# Interface replacements in a minibinder for a Listeria FtsK gamma domain-containing protein

The starting design is a helical minibinder of 94 residues, modelled against an FtsK gamma domain-containing protein from Listeria. All structures and binding outcomes described here are computed rather than measured.

Target sequence: MFILQYDEIVEYVTKMIGEENFNVFHITRKYRIGYDMAQSYINEMLKNGIISQIKTSGINNSYKVIV

Starting design: GPNRPASVPPAEWAWYVELSAKLIIFIKEDGLSVKEIIKEFYGVLKDIADFLKDNGIDVDSLVDDAQDYAKKKHGVSGLDDAVKVFKKAIKELQ

Here is the predicted structure of the unmutated complex.
């Protein structure tokens, strides 16, 4: 059984997405994982200071890389 | 869910049901318009739209399972208006 690891997702967002805003669906689509699992990885990246949540016109669930 | 087409594997159907449910909940919670969700969620909405079109699946089958998922998993109901927005966005992308 393949288990997706946090470091792989961190590499994806920092190197492939880069400066663009992203949301949980970029992660779910990239790795074909469930929403809650993708959100857990995002929450860990928030905790570790890799990304910050940004506000867009009425939508609070976008993020950007800050490292 | 009970509306899964026999030709679609259970894990694949569950993935689309979960994503659709989360999007519908977001539409309700943030009061999002069709234009706003297409702008912000284009990729996932296009994936859903293409999946339904390519497999000949009526969007109502997916939405019915997504509403059931939202109620059972997250305790969220009252999604009729959000569903209308979601369905209109899907149809626009097909």
């Amino acid at each position: 059984m393949f288990i997706l690891q946090y470091d792989e997702i961190v590499e994806y967002v920092t190197k492939m997405i880069g400066e663009e805003n992203f949301n949980v669906f970029h992660i779910t689509r990239k790795y074909r994982i469930g929403y809650d699992m993708a959100q857990s990885y995002i929450n860990e990246m928030l905790k570790n200071g890799i990304i910050s949540q940004i506000k867009t016109s009425g939508i609070n669930n976008s993020y950007k890389v800050i490292v | 869910g009970p509306n899964r087409p026999a030709s679609v594997p259970p894990a694949e159907w569950a993935w689309y049901v979960e994503l659709s449910a989360k999007l519908i909940i977001f539409i309700k919670e943030d009061g999002l318009s069709v234009k706003e969700i297409i702008k912000e969620f284009y990729g996932v909405l296009k994936d859903i739209a293409d999946f339904l079109k390519d497999n000949g699946i009526d969007v109502d089958s997916l939405v019915d399972d997504a509403q059931d998922y939202a109620k059972k998993k997250h305790g969220v109901s009252g999604l009729d208006d959000a569903v209308k927005v979601f369905k209109k966005a899907i149809k626009e992308l097909q």

The binder's first helix lies across target Phe25, Thr28 and Tyr35. Its second helix and adjoining loops reach target Asn23 and Ile59, and its third helix meets target Arg29. Each design is made from and compared with the working design, the best so far, which is initially the starting design.

## The helices and loops facing the target

Trp15His and Leu23Met alter the first helix. Binder Trp15 rests against target Thr28, Arg29 and Arg32 and hydrogen-bonds to the Ile33 backbone, while binder Leu23 touches target Phe25. The pair is notable because it greatly impairs predicted binding. No reliable bound arrangement emerges, perhaps because histidine covers less surface than tryptophan, though either replacement could be responsible.

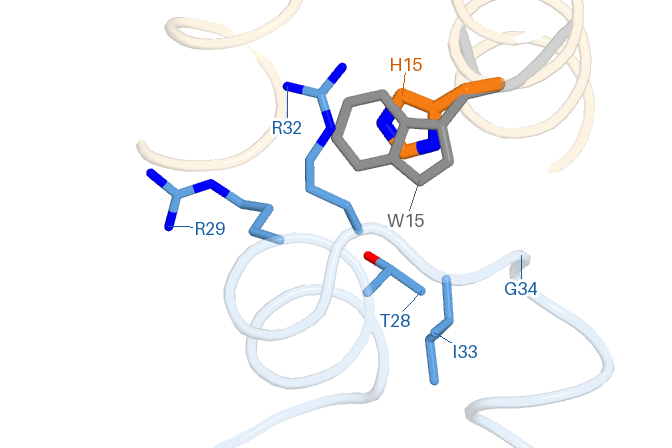
Trp15His is overlaid on the earlier pose near target Thr28, Arg29, Arg32 and Ile33, with the old side chain gray, the new one orange and target residues blue. In every panel, a dashed line is a polar contact in that particular model; the description keeps to bonds found in a majority of the models.

Leu32Pro and Asp47Phe replace a loop leucine touching target Ile59 and a third-helix aspartate salt-bridged to target Arg29. In short, predicted binding is far worse. The binder cannot be placed with confidence; phenylalanine cannot form the salt bridge, and proline may distort the loop.

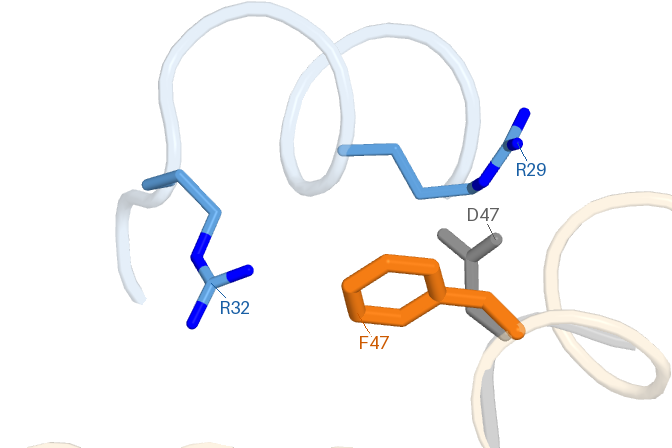
Asp47Phe is overlaid on the earlier pose beside target Arg29 and Arg32.

Leu19Phe and Glu40Asp change a first-helix leucine lying against target Phe25 and Thr28, and a second-helix glutamate that touches target Ile59 and hydrogen-bonds through its backbone to target Asn23. The predicted change in binding is a large decrease. The complex is poorly defined, so crowding by the phenyl ring is only a possibility.

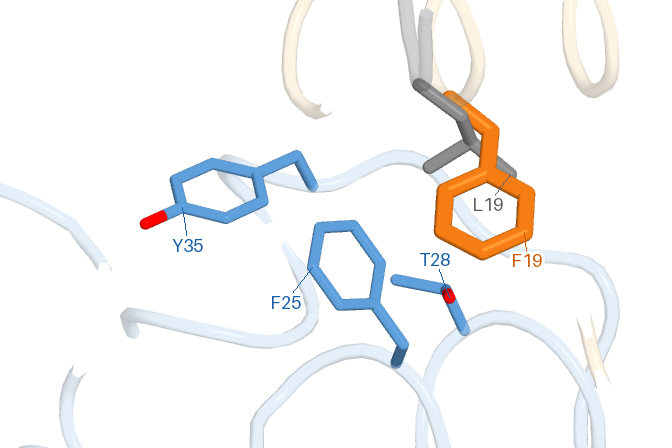
Leu19Phe is shown with target Phe25, Thr28 and Tyr35.

Glu12Tyr and Trp15Gln replace a first-helix glutamate that grazes target Arg32 and the tryptophan lying against that same arginine. Their computed effect is to weaken binding sharply. No dependable pose results, plausibly for want of the broad indole ring, although the tyrosine's part is unresolved.

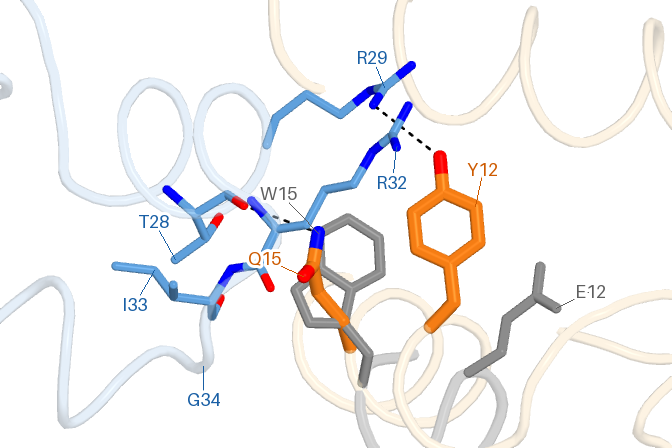
Trp15Gln and Glu12Tyr are shown with target Thr28, Arg29, Arg32 and Ile33.

Glu40Gly and Asp47Ala remove the acidic side chains that meet target Ile59 and Arg29, respectively. This design merits attention because it severely impairs modelled binding. Its placement is uncertain; loss of the salt bridge and glycine's tendency to loosen helices may both contribute.

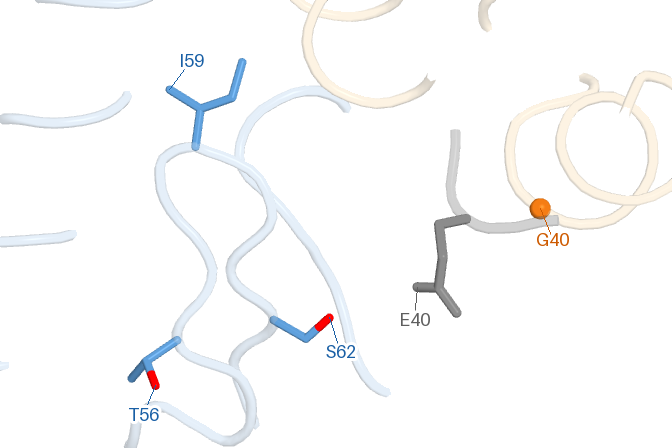
Glu40Gly is shown with target Thr56, Ile59 and Ser62.

Leu32His and Glu40Trp change binder residues that both contact target Ile59. In brief, much worse binding is expected. The model settles on no clear arrangement, and a polar ring combined with a bulky one may fit this target loop poorly.

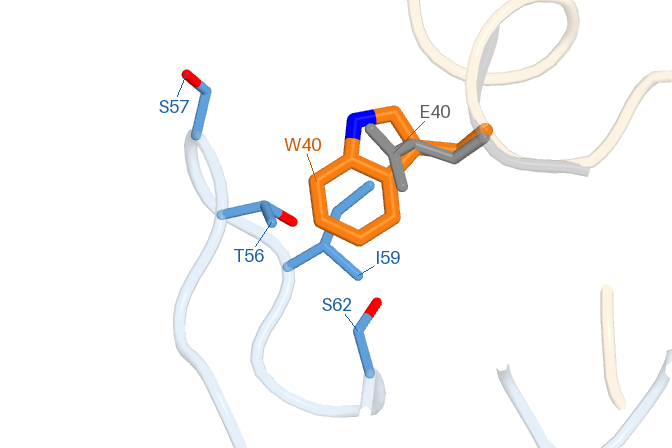
Glu40Trp is overlaid on the earlier pose near target Thr56, Ser57, Ile59 and Ser62.

## Around target Phe25 and Tyr35

Glu18Lys and Phe41Gln alter the first helix and a loop. Binder Glu18 touches target Gly34 and Tyr35, hydrogen-bonds to the latter's backbone and sits near the like-charged target Asp36. Binder Phe41 contacts target Asn23, Phe25 and Ile59. The computed change in binding is a steep decrease, and the starting design remains the working design. No trustworthy pose is available, but lysine cannot accept a backbone hydrogen bond and glutamine gives up aromatic packing, either of which could matter.

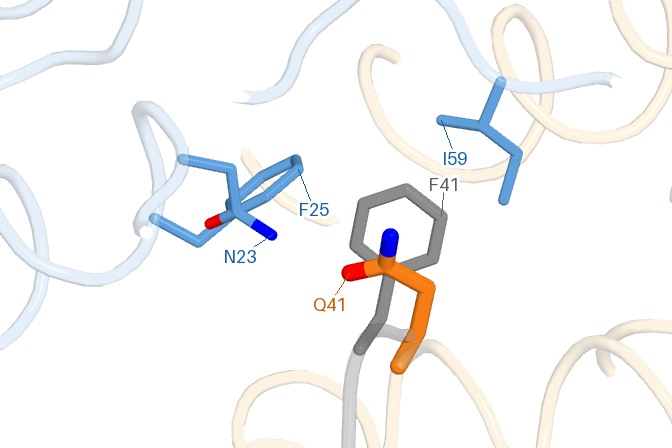
Phe41Gln is overlaid on the earlier pose near target Asn23, Phe25 and Ile59.

Phe41His and Val44Ile replace that same loop phenylalanine and a third-helix valine touching target Phe25 and Arg29. Together they strengthen predicted binding greatly, and this becomes the working design. Binder His41 stays against target Phe25 and hydrogen-bonds to target Asn23 and Asn60, while Ile44 keeps the valine's partners. Binder Leu19, Phe26 and Glu29 gain contacts with target Tyr35, Asn60 and Ile59, respectively, although binder Lys22 loses its salt bridge to target Asp36. A ring that both packs and hydrogen-bonds may suit this polar edge, and isoleucine may fill space better, but their contributions cannot be separated.

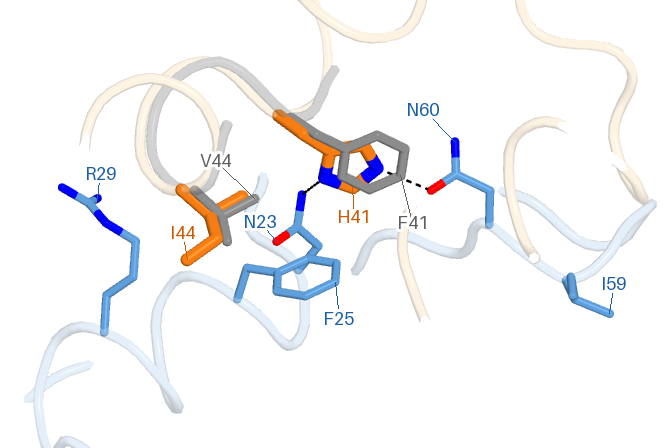
Phe41His and Val44Ile are shown with target Asn23, Phe25, Arg29, Ile59 and Asn60.

Leu23Ile changes only the branching of a first-helix side chain touching target Phe25. It is of interest because it greatly impairs predicted binding, and it is not kept. Ile23 still reaches target Phe25, but packing is lost between binder Glu18 and target Tyr35 and between binder Asp30 and target Asn60. Branching closer to the backbone may shift how the whole helix sits.

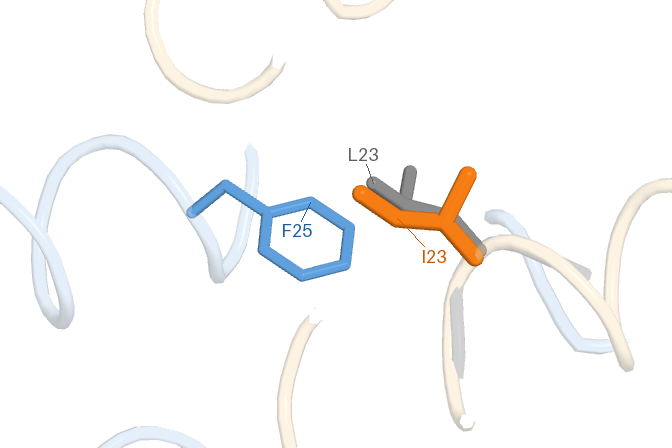
Leu23Ile is shown with target Phe25.

Phe26Ile replaces a first-helix ring that contacts target Phe25, Tyr35, Ile59 and Asn60. In short, predicted binding is better, and the replacement joins the working design. Ile26 keeps these partners except Tyr35. Binder Lys22 and Ile25 now reach target Ile59, while binder Glu29 eases away from it. Binder Asp30 exchanges contacts with target Gly58 and the Ile59 backbone for a hydrogen bond to target Ser57. The smaller side chain may let this target loop settle against the helix.

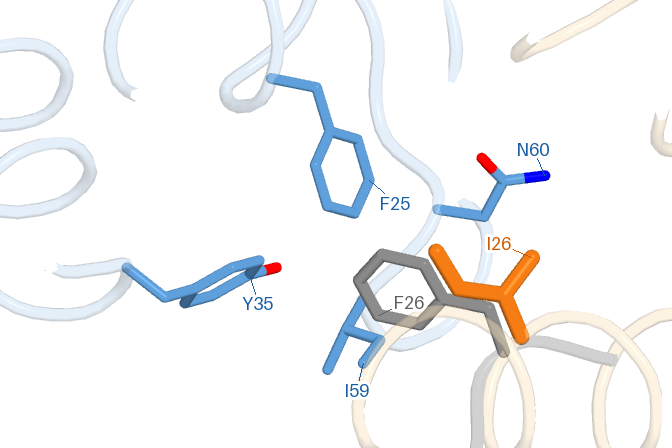
Phe26Ile is shown with target Phe25, Tyr35, Ile59 and Asn60.

Lys22Ile replaces a first-helix lysine lying against target Tyr35 and Ile59. The predicted change in binding is essentially none, so the working design retains lysine. Ile22 adds target Phe25 to those contacts and binder Glu18 gains target Gly34, but binder Leu19 loses target Tyr35. These shifts may cancel.

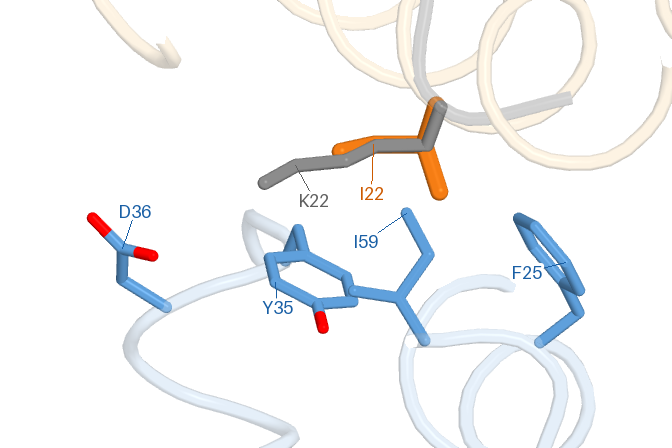
Lys22Ile is shown with target Phe25, Tyr35, Asp36 and Ile59.

## The polar rim and neighbouring packing

Glu29Gln and Glu40His replace a first-helix glutamate that skims target Gly58 and Ile59, and the second-helix glutamate, which now forms a salt bridge with target Lys55 and a hydrogen bond with target Asn60. Their modelled effect is to weaken binding greatly. Gln29 remains marginal, His40 only brushes target Asn23 and Asn60, and binder Lys22 loses target Ile59. The missing polar interactions at binder position 40 are the likelier cause, though they are not tested alone.

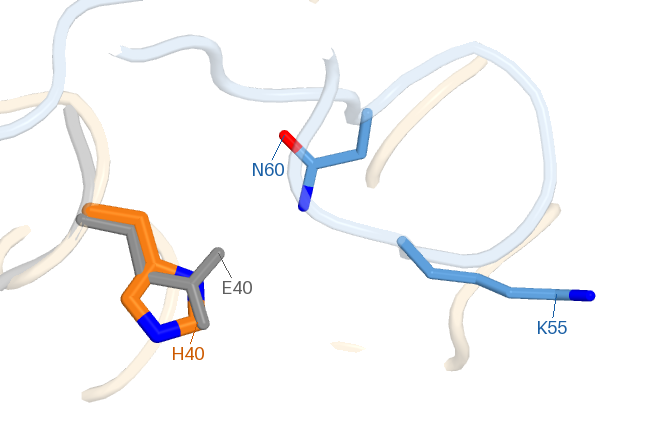
Glu40His is shown with target Lys55 and Asn60.

Glu12Trp and Trp15Arg change the glutamate at the fringe of target Arg32 and the tryptophan contacting target Thr28, Arg32 and the Ile33 backbone. The pair deserves note because it severely impairs computed binding. No reliable complex results. An arginine at binder position 15 may be repelled by the target's arginines, and a tryptophan one turn away does not appear to compensate.

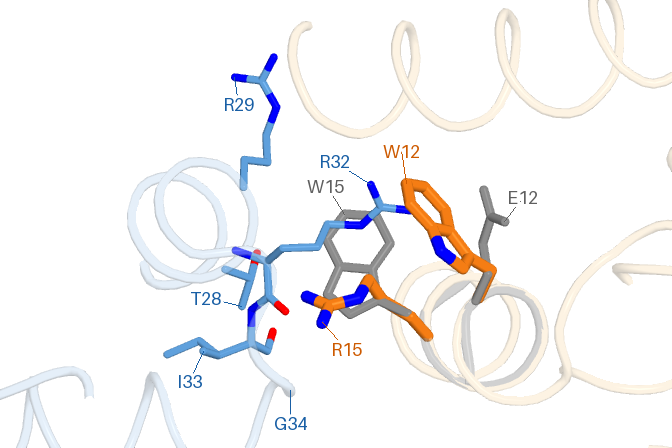
Trp15Arg and Glu12Trp are overlaid on the earlier pose near target Thr28, Arg29, Arg32 and Ile33.

Leu19Lys and Glu40Gly replace the leucine nestled among target Phe25, Thr28 and Tyr35 and the glutamate engaging target Lys55 and Asn60. In brief, far worse binding is predicted. The binder's position is unresolved; burying a charge and deleting a salt bridge are both plausible costs.

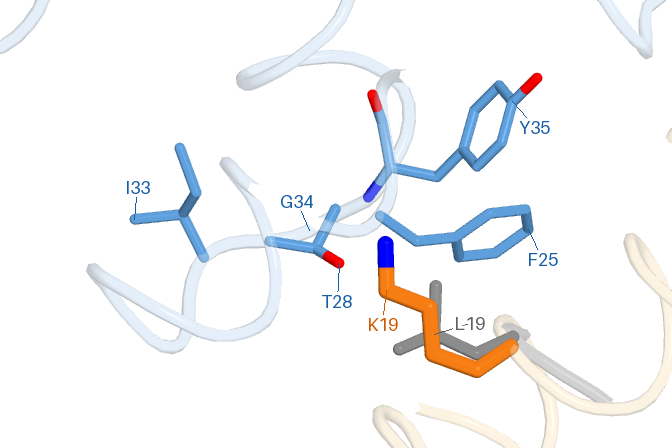
Leu19Lys is overlaid on the earlier pose near target Phe25, Thr28 and Tyr35.

Trp15Asp and Gly43Gln alter the tryptophan beside target Thr28 and Arg32, and a third-helix glycine whose backbone hydrogen-bonds to target Arg29. The expected change in binding is a large decrease, leaving the working design unchanged. No convincing pose emerges. A complementary charge may be a poor substitute for tryptophan's surface, although the glutamine could also interfere.

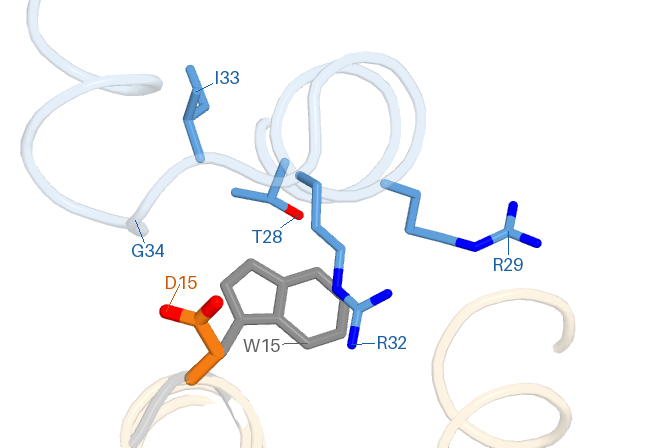
Trp15Asp is overlaid on the earlier pose near target Thr28, Arg29, Arg32 and Ile33.

Glu18Asp and Lys22Ile replace the glutamate that touches target Tyr35 and bonds to its backbone near target Asp36, and the lysine against target Tyr35 and Ile59. Their predicted effect is to strengthen binding, and both enter the working design. Asp18 preserves the hydrogen bond without the close approach to target Asp36, and Ile22 adds target Phe25. Lys73, in the binder's fourth helix, gains a salt bridge to target Asp36, while binder Trp15 shifts its packing from target Thr28 to Ile33. Since Lys22Ile alone is about neutral, the gain probably depends on the shorter acid easing repulsion, possibly in concert with the isoleucine.

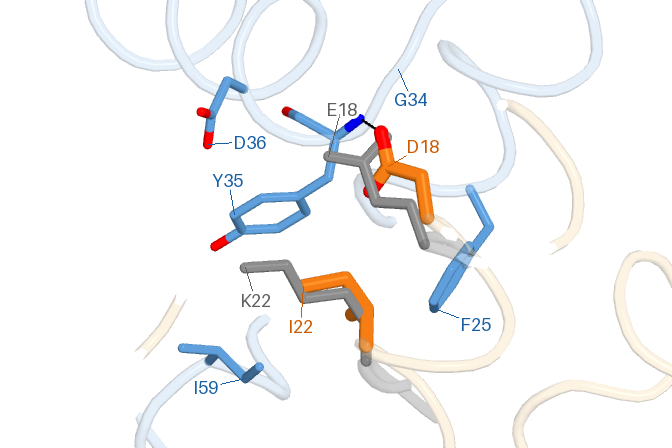
Lys22Ile and Glu18Asp are shown with target Phe25, Gly34, Tyr35, Asp36 and Ile59.

Asp30Asn neutralizes a first-helix residue hydrogen-bonded to target Ser57 and Asn60. It is of interest because it leaves predicted binding about the same, and it is not carried forward. Asn30 keeps only the Ser57 bond, and binder Glu12 loses a salt bridge with target Arg32. The lost interactions apparently contribute little.

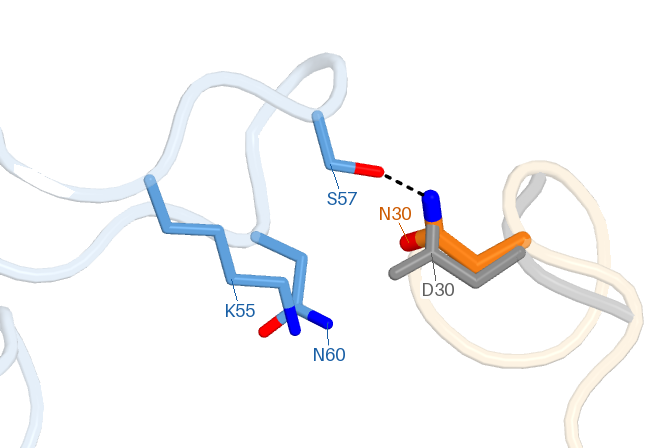
Asp30Asn is shown with target Lys55, Ser57 and Asn60.

Glu40Met and His41Tyr replace the glutamate paired with target Lys55 and Asn60, and the histidine that touches target Phe25 and hydrogen-bonds to target Asn60. In short, modelled binding is worse, and neither is kept. Tyr41 reproduces the histidine's contacts, whereas Met40 only grazes target Asn23 and Asn60. This suggests that the glutamate's interactions are missed, without excluding a cost from the larger ring.

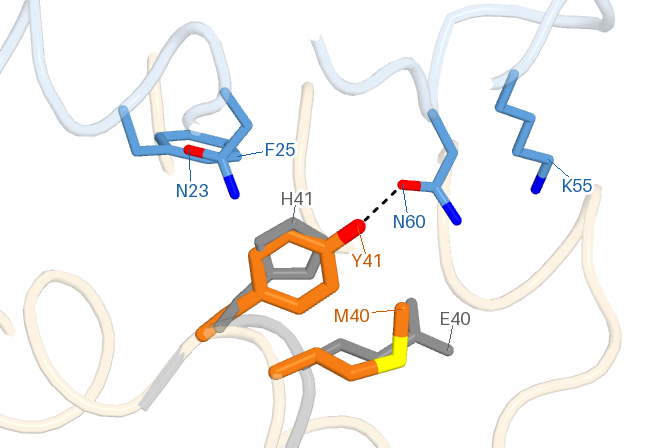
His41Tyr and Glu40Met are shown with target Asn23, Phe25, Lys55 and Asn60.

Asp18His and Ile44Leu replace the aspartate bonded to the target Tyr35 backbone and the isoleucine against target Phe25 and Arg29. The computed change in binding is a large decrease, so the working design stands. Without a reliable pose, the contacts cannot explain the result or assign it to either replacement.

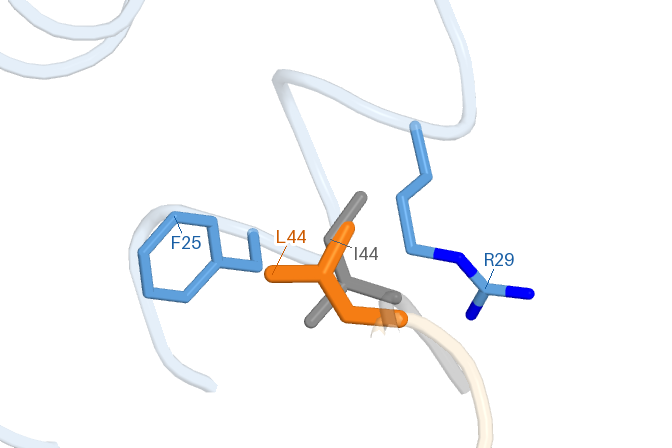
Ile44Leu is shown with target Phe25 and Arg29.

## The interface as a whole

The best design carries Glu18Asp, Lys22Ile, Phe26Ile, Phe41His and Val44Ile. Its interface is modelled with confidence, and its predicted binding is far better than that of the starting design.

Final design: GPNRPASVPPAEWAWYVDLSAILIIIIKEDGLSVKEIIKEHYGILKDIADFLKDNGIDVDSLVDDAQDYAKKKHGVSGLDDAVKVFKKAIKELQ

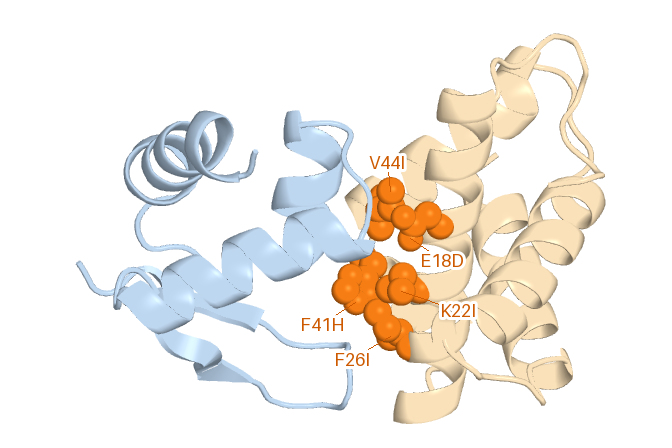
The final complex is shown with the target pale blue, the binder pale orange and side chains that differ from the start as orange spheres.

The predictions favor an aliphatic surface around target Phe25, extending to target Tyr35 and Ile59. Binder Leu19, Ile22, Leu23, Ile26 and Ile44 supply it. Shape matters: leucine outperforms isoleucine at position 23, and isoleucine outperforms phenylalanine at 26, whereas position 22 also tolerates lysine.

Around this core, the predictions favor binder Trp15 against target Arg29, Arg32 and Ile33, and a short acid at binder position 18 for the target Tyr35 backbone. They also favor binder His41 beside target Phe25 and Asn60, with binder Glu40, Asp47 and Lys73 opposite target Lys55, Arg29 and Asp36, respectively. Binder position 30 accepts either aspartate or asparagine.

On the binder, the predictions argue against replacing Trp15, Leu32, Glu40 or Asp47, putting a charged or aromatic residue at 19, and putting lysine or histidine at 18. These cautions all come from paired replacements, so the cost at each individual position remains an inference.